# Nanobody mutants against an archaeal prefoldin subunit beta

The target was prefoldin subunit beta from an unclassified Candidatus Bathyarchaeota.

Target sequence: MSTGERIPPAIQEQLVRLQQLQQTLQAVVAQKQQVEMELMGVERALEELEKLGDDAVVYKSVGSLLIKADKETLIQELKDQKELLNARLTILTKQESRARDKLQEARTKLQEKLRGAGI

Starting nanobody, numbered sequentially along the chain: EVQLVESGGGLVQAGGSLRLSCVASGITIEDDLVAWYRQPPGNERDWVATIFKGVIFYADSVKGRFTVSRDNAKNTLYLQMNSLEPEDTATYYCWDDDHKIWGQGTLVTVSS

Here is the predicted structure of the unmutated complex.
Amino acid sequence: MSTGERIPPAIQEQLVRLQQLQQTLQAVVAQKQQVEMELMGVERALEELEKLGDDAVVYKSVGSLLIKADKETLIQELKDQKELLNARLTILTKQESRARDKLQEARTKLQEKLRGAGI
Amino acid sequence: EVQLVESGGGLVQAGGSLRLSCVASGITIEDDLVAWYRQPPGNERDWVATIFKGVIFYADSVKGRFTVSRDNAKNTLYLQMNSLEPEDTATYYCWDDDHKIWGQGTLVTVSS
């Protein structure tokens, strides 16, 4: 970049676009990490429930309450939640890949514009 | 033969609504990751929304205005578009990620 000179409007626009694409990618990655953490928690809960005997007493948290739960019903609820989380993870993985591609294209376009401006 | 066919595009005034359909033939889309994209005149194809196993994600630009649904009995994906803006003018495409196929597209023009 030339010091002490105005940045051409086309380069300024590309820098703003690059910044926006970086923010989009960061948001998608953060959402993906949160889903991964939730999935690990559900998987751990399923593992612990499968270890319990049929006569075990289990509870689930509903807001500020602990409510006695049927073990087999709770297992099915957790399996359903796992399926939803896996679907969300699949979508977010596709969105991450697209966001990374768009970001790379924007970086290449910026490099080309900088060469054209003699910077 | 395997194909996706979009329909329901047209000319609408700003603030109006349209419902797009994407009918699949030769494949069943019920369990597939299926998406809507759009390509504004002279621009790249942009992601609009995705549905997979009952989970739906929207692009920020359409959130709250567009609704995706699927009718598995008709093997059809829908896009309900409300509160349309001139910026929504584009050719809208259906994408099936599992089969890697695009539809032919349907043109939506939003006049001010």
């Amino acid at each position: 970049m030339s010091t002490g000179e105005r940045i051409p409007p086309a380069i300024q626009e590309q820098l703003v676009r690059l910044q926006q694409l970086q923010q989009t990618l960061q948001a998608v990655v953060a959402q993906k990490q949160q889903v991964e953490m939730e999935l690990m928690g559900v998987e751990r809960a399923l593992e612990e429930l499968e270890k319990l005997g049929d006569d075990a007493v289990v509870y689930k948290s509903v807001g500020s309450l602990l409510i006695k739960a049927d073990k087999e019903t709770l297992i099915q609820e957790l399996k359903d939640q796992k399926e939803l989380l896996n679907a969300r993870l699949t979508i977010l993985t596709k969105q991450e890949s697209r966001a990374r591609d768009k970001l790379q294209e924007a970086r290449t376009k910026l490099q080309e514009k900088l060469r054209g401006a003699g910077i | 033969e395997v194909q996706l066919v979009e329909s329901g595009g047209g000319l609408v005034q700003a603030g109006g609504s349209l419902r797009l359909s994407c009918v699949a033939s030769g494949i069943t889309i019920e369990d597939d990751l299926v998406a809507w994209y759009r390509q504004p005149p002279g621009n790249e194809r942009d992601w609009v929304a995705t549905i997979f196993k009952g989970v739906i994600f929207y692009a920020d630009s359409v959130k709250g205005r567009f609704t995706v649904s699927r009718d598995n009995a008709k093997n059809t994906l829908y896009l309900q578009m409300n509160s349309l803006e001139p910026e929504d003018t584009a050719t809208y495409y259906c994408w099936d990620d599992d089969h890697k196929i695009w539809g032919q597209g349907t043109l939506v023009t939003v006049s001010s």

All structures and outcomes here were computed, and no binding was measured.

Mutant 1. V55A shortened a CDR2 residue that lay against Leu84, Ala87, Arg88 and Ile91 on a target helix. The mutant ranked level with the starting design, which remained the reference. Ala55 still touched target Ala87 and Arg88, while binder Asp46 lost its salt bridge to target Lys102. Valine's extra reach appeared dispensable.

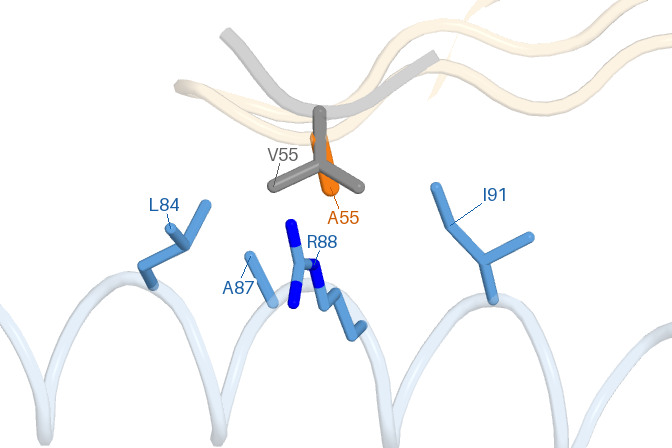
V55A beside target Leu84, Ala87, Arg88 and Ile91, with the old side chain gray, the new one orange and the target's residues blue. The close-ups each come from a single predicted structure, whose polar contacts are dashed; some don't hold up in repeat predictions, and the text doesn't count them.

Mutant 2. F57S+D97Q replaced Phe57 in CDR2, which rested on target Arg88, Ile91 and Leu92, and Asp97 in CDR3, which formed a salt bridge with target Lys94. The pair was far inferior by the score, and no reliable complex emerged. Losing either the nonpolar surface or the charge pair could have been responsible.

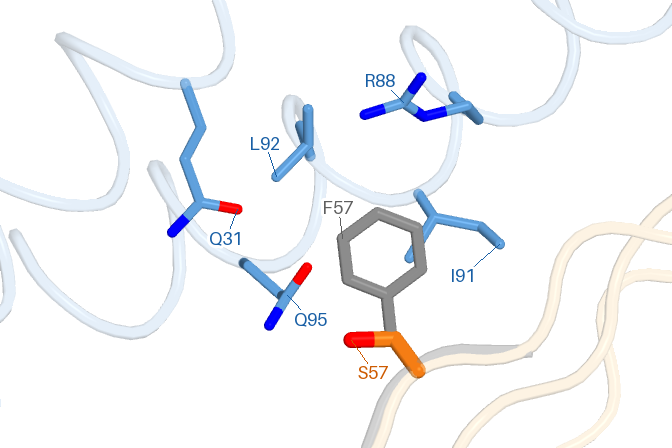
F57S laid onto the reference pose, with target Gln31, Arg88, Ile91, Leu92 and Gln95.

Mutant 3. F57E+K100E made acids of the same Phe57 and of Lys100, a CDR3 residue close to the like charge of target Lys94. The mutant was expected to be a stronger binder and became the reference. Glu57 formed a salt bridge with target Arg88 while still touching Ile91 and Leu92, and Glu100 had no consistent partner. Binder Tyr37, Asp46 and Asp60 gained contacts with target Gln95, Arg17 and Ala27, respectively, though Leu33 and Val55 let go of target Ile91. Added negative charge plausibly suited this basic surface, but the credit could not be divided between the mutations.

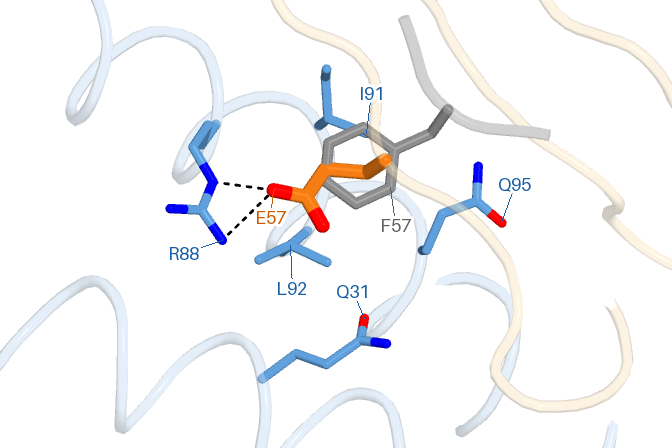
F57E among target Gln31, Arg88, Ile91, Leu92 and Gln95.

Mutant 4. F52I+V55L changed two CDR2 residues: Phe52 covered target Ala87, Thr90 and Ile91, and Val55 touched Leu84, Ala87 and Arg88. The mutant ranked far lower, and its placement on the target was uncertain. Both replacements were hydrophobic, so shape was the likelier problem, whether from the missing ring or the longer leucine.

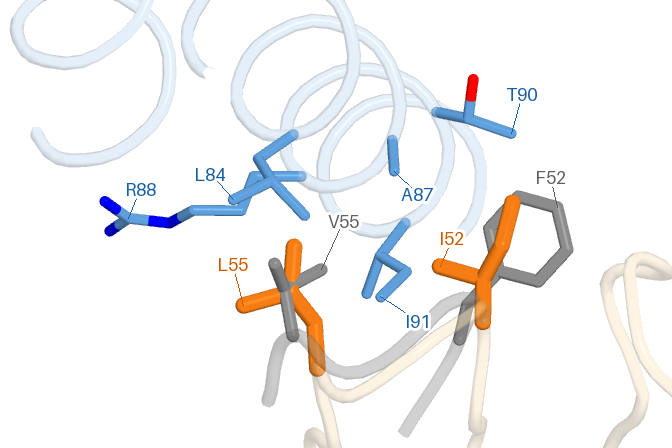
F52I+V55L with target Leu84, Ala87, Arg88, Thr90 and Ile91.

Mutant 5. D97W put a large aromatic group in place of the aspartate paired with target Lys94. It was predicted to destabilize the complex severely, and no dependable pose was found. Loss of the charge pair was a likely cause, although the added bulk may also have mattered.

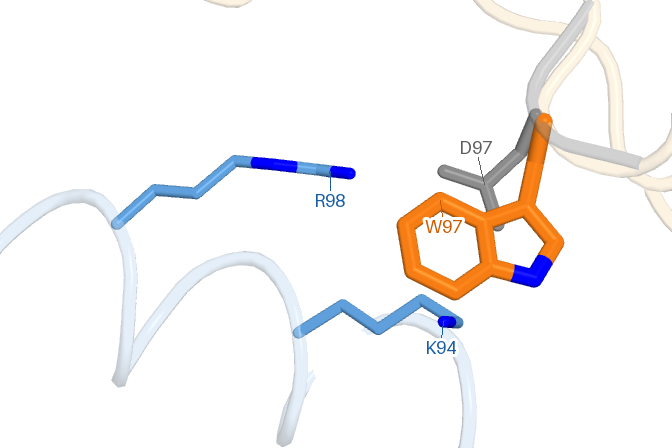
D97W overlaid on the reference pose, near target Lys94 and Arg98.

Mutant 6. V55A+E57F trimmed the valine beside target Leu84, Ala87 and Arg88 and restored phenylalanine where Glu57 met Arg88, Ile91 and Leu92. The result was far inferior by the score, with no trustworthy binding mode. Giving up the Arg88 salt bridge was a plausible cause. Yet this sequence differed from mutant 1 only in carrying Glu100, which cautioned against treating K100E as helpful by itself.

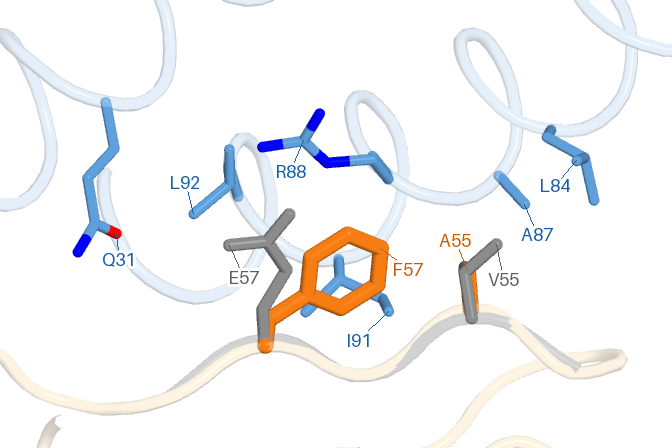
V55A+E57F placed on the reference pose, with target Gln31, Leu84, Ala87, Arg88, Ile91 and Leu92.

Mutant 7. F52W enlarged the ring lying across target Ala87, Thr90 and Ile91. This was expected to reduce affinity greatly. Trp52 kept Thr90 and Ile91 but lost Ala87. Farther away, binder Asp46 lost its salt bridges to target Arg17 and Lys102, and binder Asp60 left target Ala27. The larger ring may have changed how the nanobody sat, disturbing framework contacts.

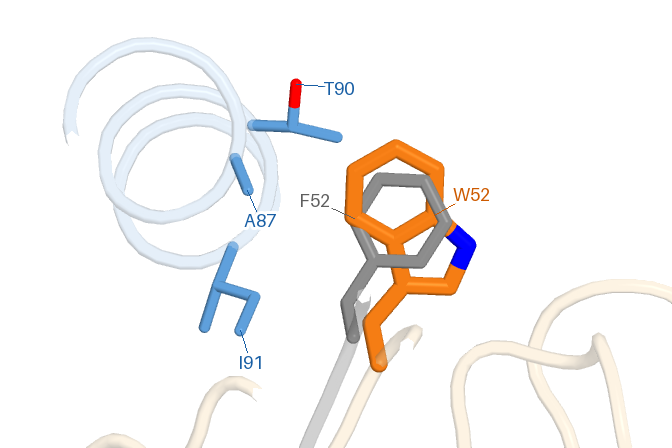
F52W against target Ala87, Thr90 and Ile91.

Mutant 8. D97T exchanged the partner of target Lys94 for a small, neutral, polar residue. The mutant ranked far below the reference and could not be placed with confidence. Because threonine fared poorly without tryptophan's bulk, the missing negative charge became the simplest explanation for all the replacements at 97.

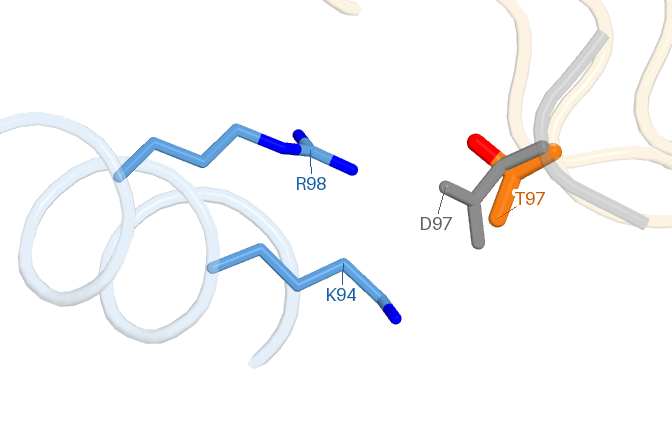
D97T superimposed on the reference pose, beside target Lys94 and Arg98.

Mutant 9. L33I+T50I altered Leu33 in CDR1, which touched target Lys94, and Thr50 in CDR2, which touched target Ile91. The mutant was expected to be a much weaker binder. Each isoleucine kept its predecessor's partner, but binder Tyr37 and Arg45 lost hydrogen bonds to target Gln95 and Lys102, and Asp46 lost its salt bridge to target Arg17. The local contacts did not explain these distant losses.

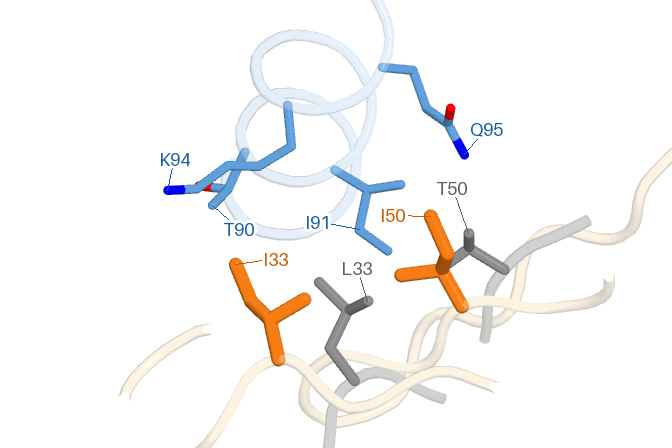
L33I+T50I with target Thr90, Ile91, Lys94 and Gln95.

Mutant 10. K53W+E57Q replaced Lys53 in CDR2, which touched target Ala87, and neutralized Glu57, the partner of target Arg88. The mutant ranked lower and adopted a different pose. Trp53 lay on target Ile91 and Gln95, while Gln57 only grazed target Gln23 and Thr24. A new aromatic surface and a missing salt bridge may together have favored the rearrangement.

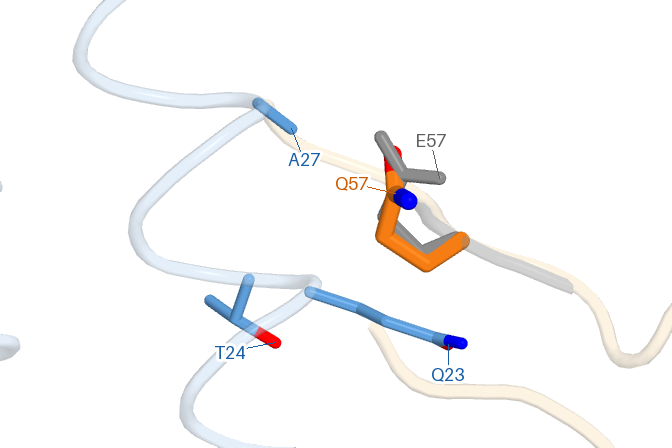
E57Q near target Gln23, Thr24 and Ala27, with the reference binder laid onto the new pose.

Mutant 11. V55A again shortened the valine touching target Leu84, Ala87 and Arg88, this time with Glu57 and Glu100 present. It was superior by the score and became the reference, now carrying V55A+F57E+K100E. Ala55 retained Ala87 and Arg88 and formed no new contact. A smaller residue may have let CDR2 settle better around Glu57, which would fit the lack of benefit in mutant 1. The much poorer mutant 6 differed only by Phe57, supporting glutamate in this background.

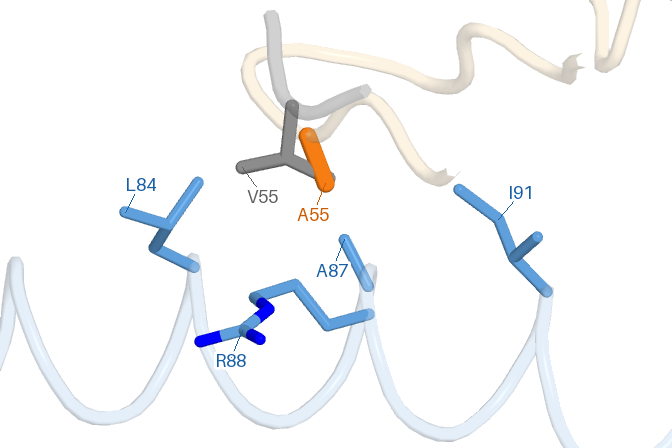
V55A next to target Leu84, Ala87, Arg88 and Ile91.

Mutant 12. F52Y+G54R added a hydroxyl to the ring on target Ala87, Thr90 and Ile91, and a long side chain to CDR2 Gly54, which just brushed target Leu84. Predicted affinity was essentially unchanged, and the reference was kept. Tyr52 preserved the ring's contacts, while Arg54 lay on target Leu84 and hydrogen-bonded to the backbone of target Asp80. Binder Asp97 also gained a salt bridge to target Arg98. The pair was accommodated, but its extra contacts brought no net benefit.

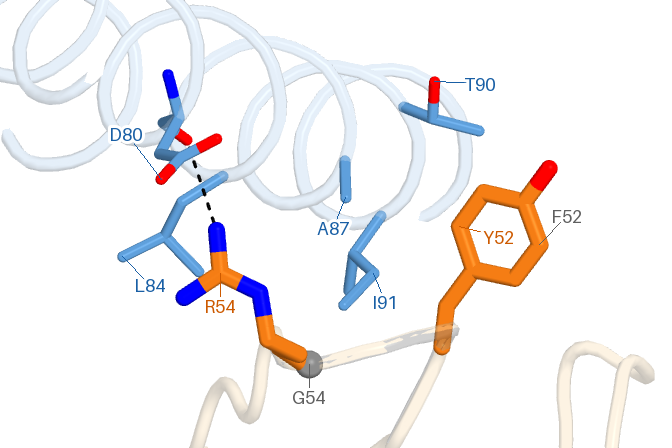
F52Y+G54R with target Asp80, Leu84, Ala87, Thr90 and Ile91.

Mutant 13. E57Q removed the charge from a glutamate that paired with target Arg88, hydrogen-bonded to Gln31 and lay against Ile91 and Leu92. It was predicted to destabilize the complex greatly, leaving no credible pose. Glutamine is nearly the same size, so a polar group here apparently needed the charge pairing with Arg88.

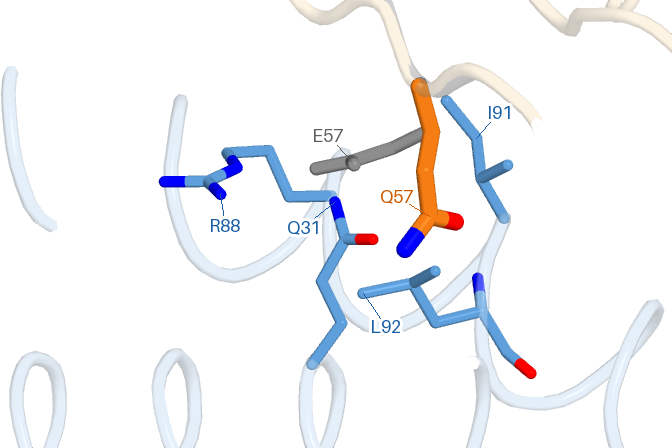
E57Q set onto the reference pose, among target Gln31, Arg88, Ile91 and Leu92.

Mutant 14. F52Y+G54L combined tyrosine at the site over target Ala87, Thr90 and Ile91 with leucine at the glycine near Leu84. The mutant ranked far lower, and its pose shifted. Tyr52 moved along the helix to target Asp80, Glu83 and Leu84, hydrogen-bonding to Glu83, and Leu54 reached target Glu77 and Asp80. Binder Asp46 and Asp60 lost target Arg17 and Ala27. Only position 54 differed from mutant 12, suggesting that leucine suited this acidic edge less well than arginine.

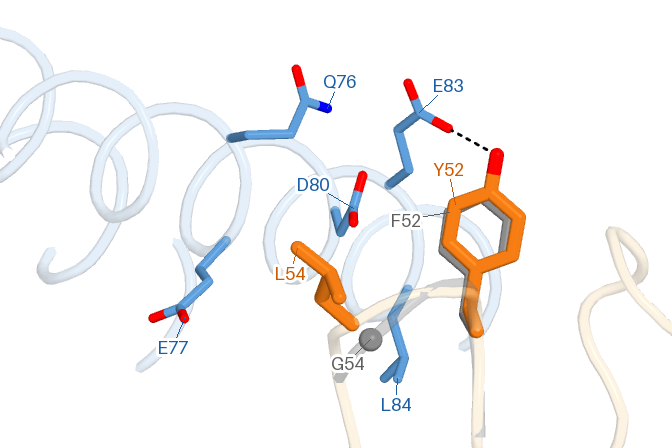
F52Y+G54L with target Gln76, Glu77, Asp80, Glu83 and Leu84, the reference binder being laid onto the new pose.

Mutant 15. A55L lengthened the small residue facing target Ala87 and Arg88. A large reduction in affinity was expected. Leu55 additionally reached target Leu84 and Ile91, but the pose moved: binder Tyr37 and Trp47 lost their contacts with target Gln95, and Asp46 parted from target Arg17. Leucine probably acted as a wedge, as it may have in mutant 4.

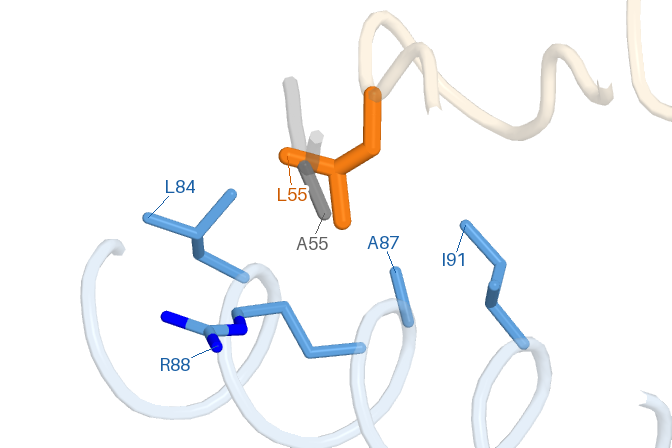
A55L against target Leu84, Ala87, Arg88 and Ile91.

Mutant 16. G54R+E57I replaced the glycine near target Leu84 and the glutamate contacting target Gln31, Arg88, Ile91 and Leu92. The mutant was comparable by the score and did not displace the reference. Ile57 rested on Arg88, Ile91 and Leu92 without the polar bonds, and Arg54 again engaged target Leu84 and the Asp80 backbone. Binder Leu33 and Asp97 gained target Ile91 and Arg98, while Tyr37 and Asp60 lost Arg98 and Ala27. Hydrophobic packing, help from Arg54, or both may have offset the missing Arg88 salt bridge.

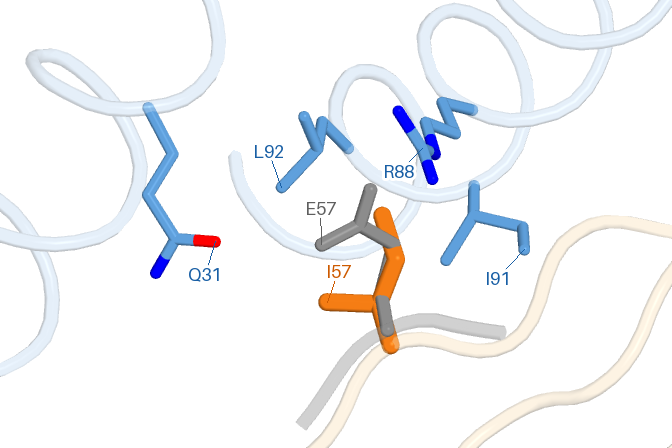
E57I with target Gln31, Arg88, Ile91 and Leu92.

The best design overall was mutant 11, V55A+F57E+K100E. It ranked far above the starting nanobody and had a confidently predicted interface.

Final sequence: EVQLVESGGGLVQAGGSLRLSCVASGITIEDDLVAWYRQPPGNERDWVATIFKGAIEYADSVKGRFTVSRDNAKNTLYLQMNSLEPEDTATYYCWDDDHEIWGQGTLVTVSS

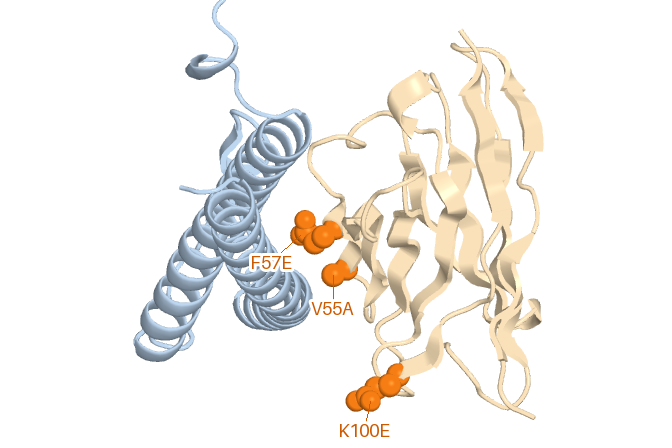
The whole final complex, with the target pale blue, the binder pale orange and the side chains that differ from the start as orange spheres.

The predictions favored a binder that covered the target helix around Ala87, Ile91 and Leu92 and met the surrounding basic residues with acids. In CDR2 this meant a phenylalanine-sized ring at 52, alanine at 55 and glutamate at 57 facing target Arg88. Tyr52 and Ile57 were each tolerated alongside Arg54. In CDR3, Asp97 opposite target Lys94 was preferred to every neutral replacement tried, while Glu100 had no separately demonstrated benefit.

The framework supplied the rest of the modelled interface. Binder Glu44 and Asp46 paired with target Arg17, Asp46 also paired with Lys102, and Tyr37 and Trp47 met target Gln95. The predictions argued against tryptophan at 52, leucine at 54 or 55, glutamine at 57, loss of the acid at 97, and the L33I+T50I pair. Extra local contacts were no advantage when framework contacts were lost with them.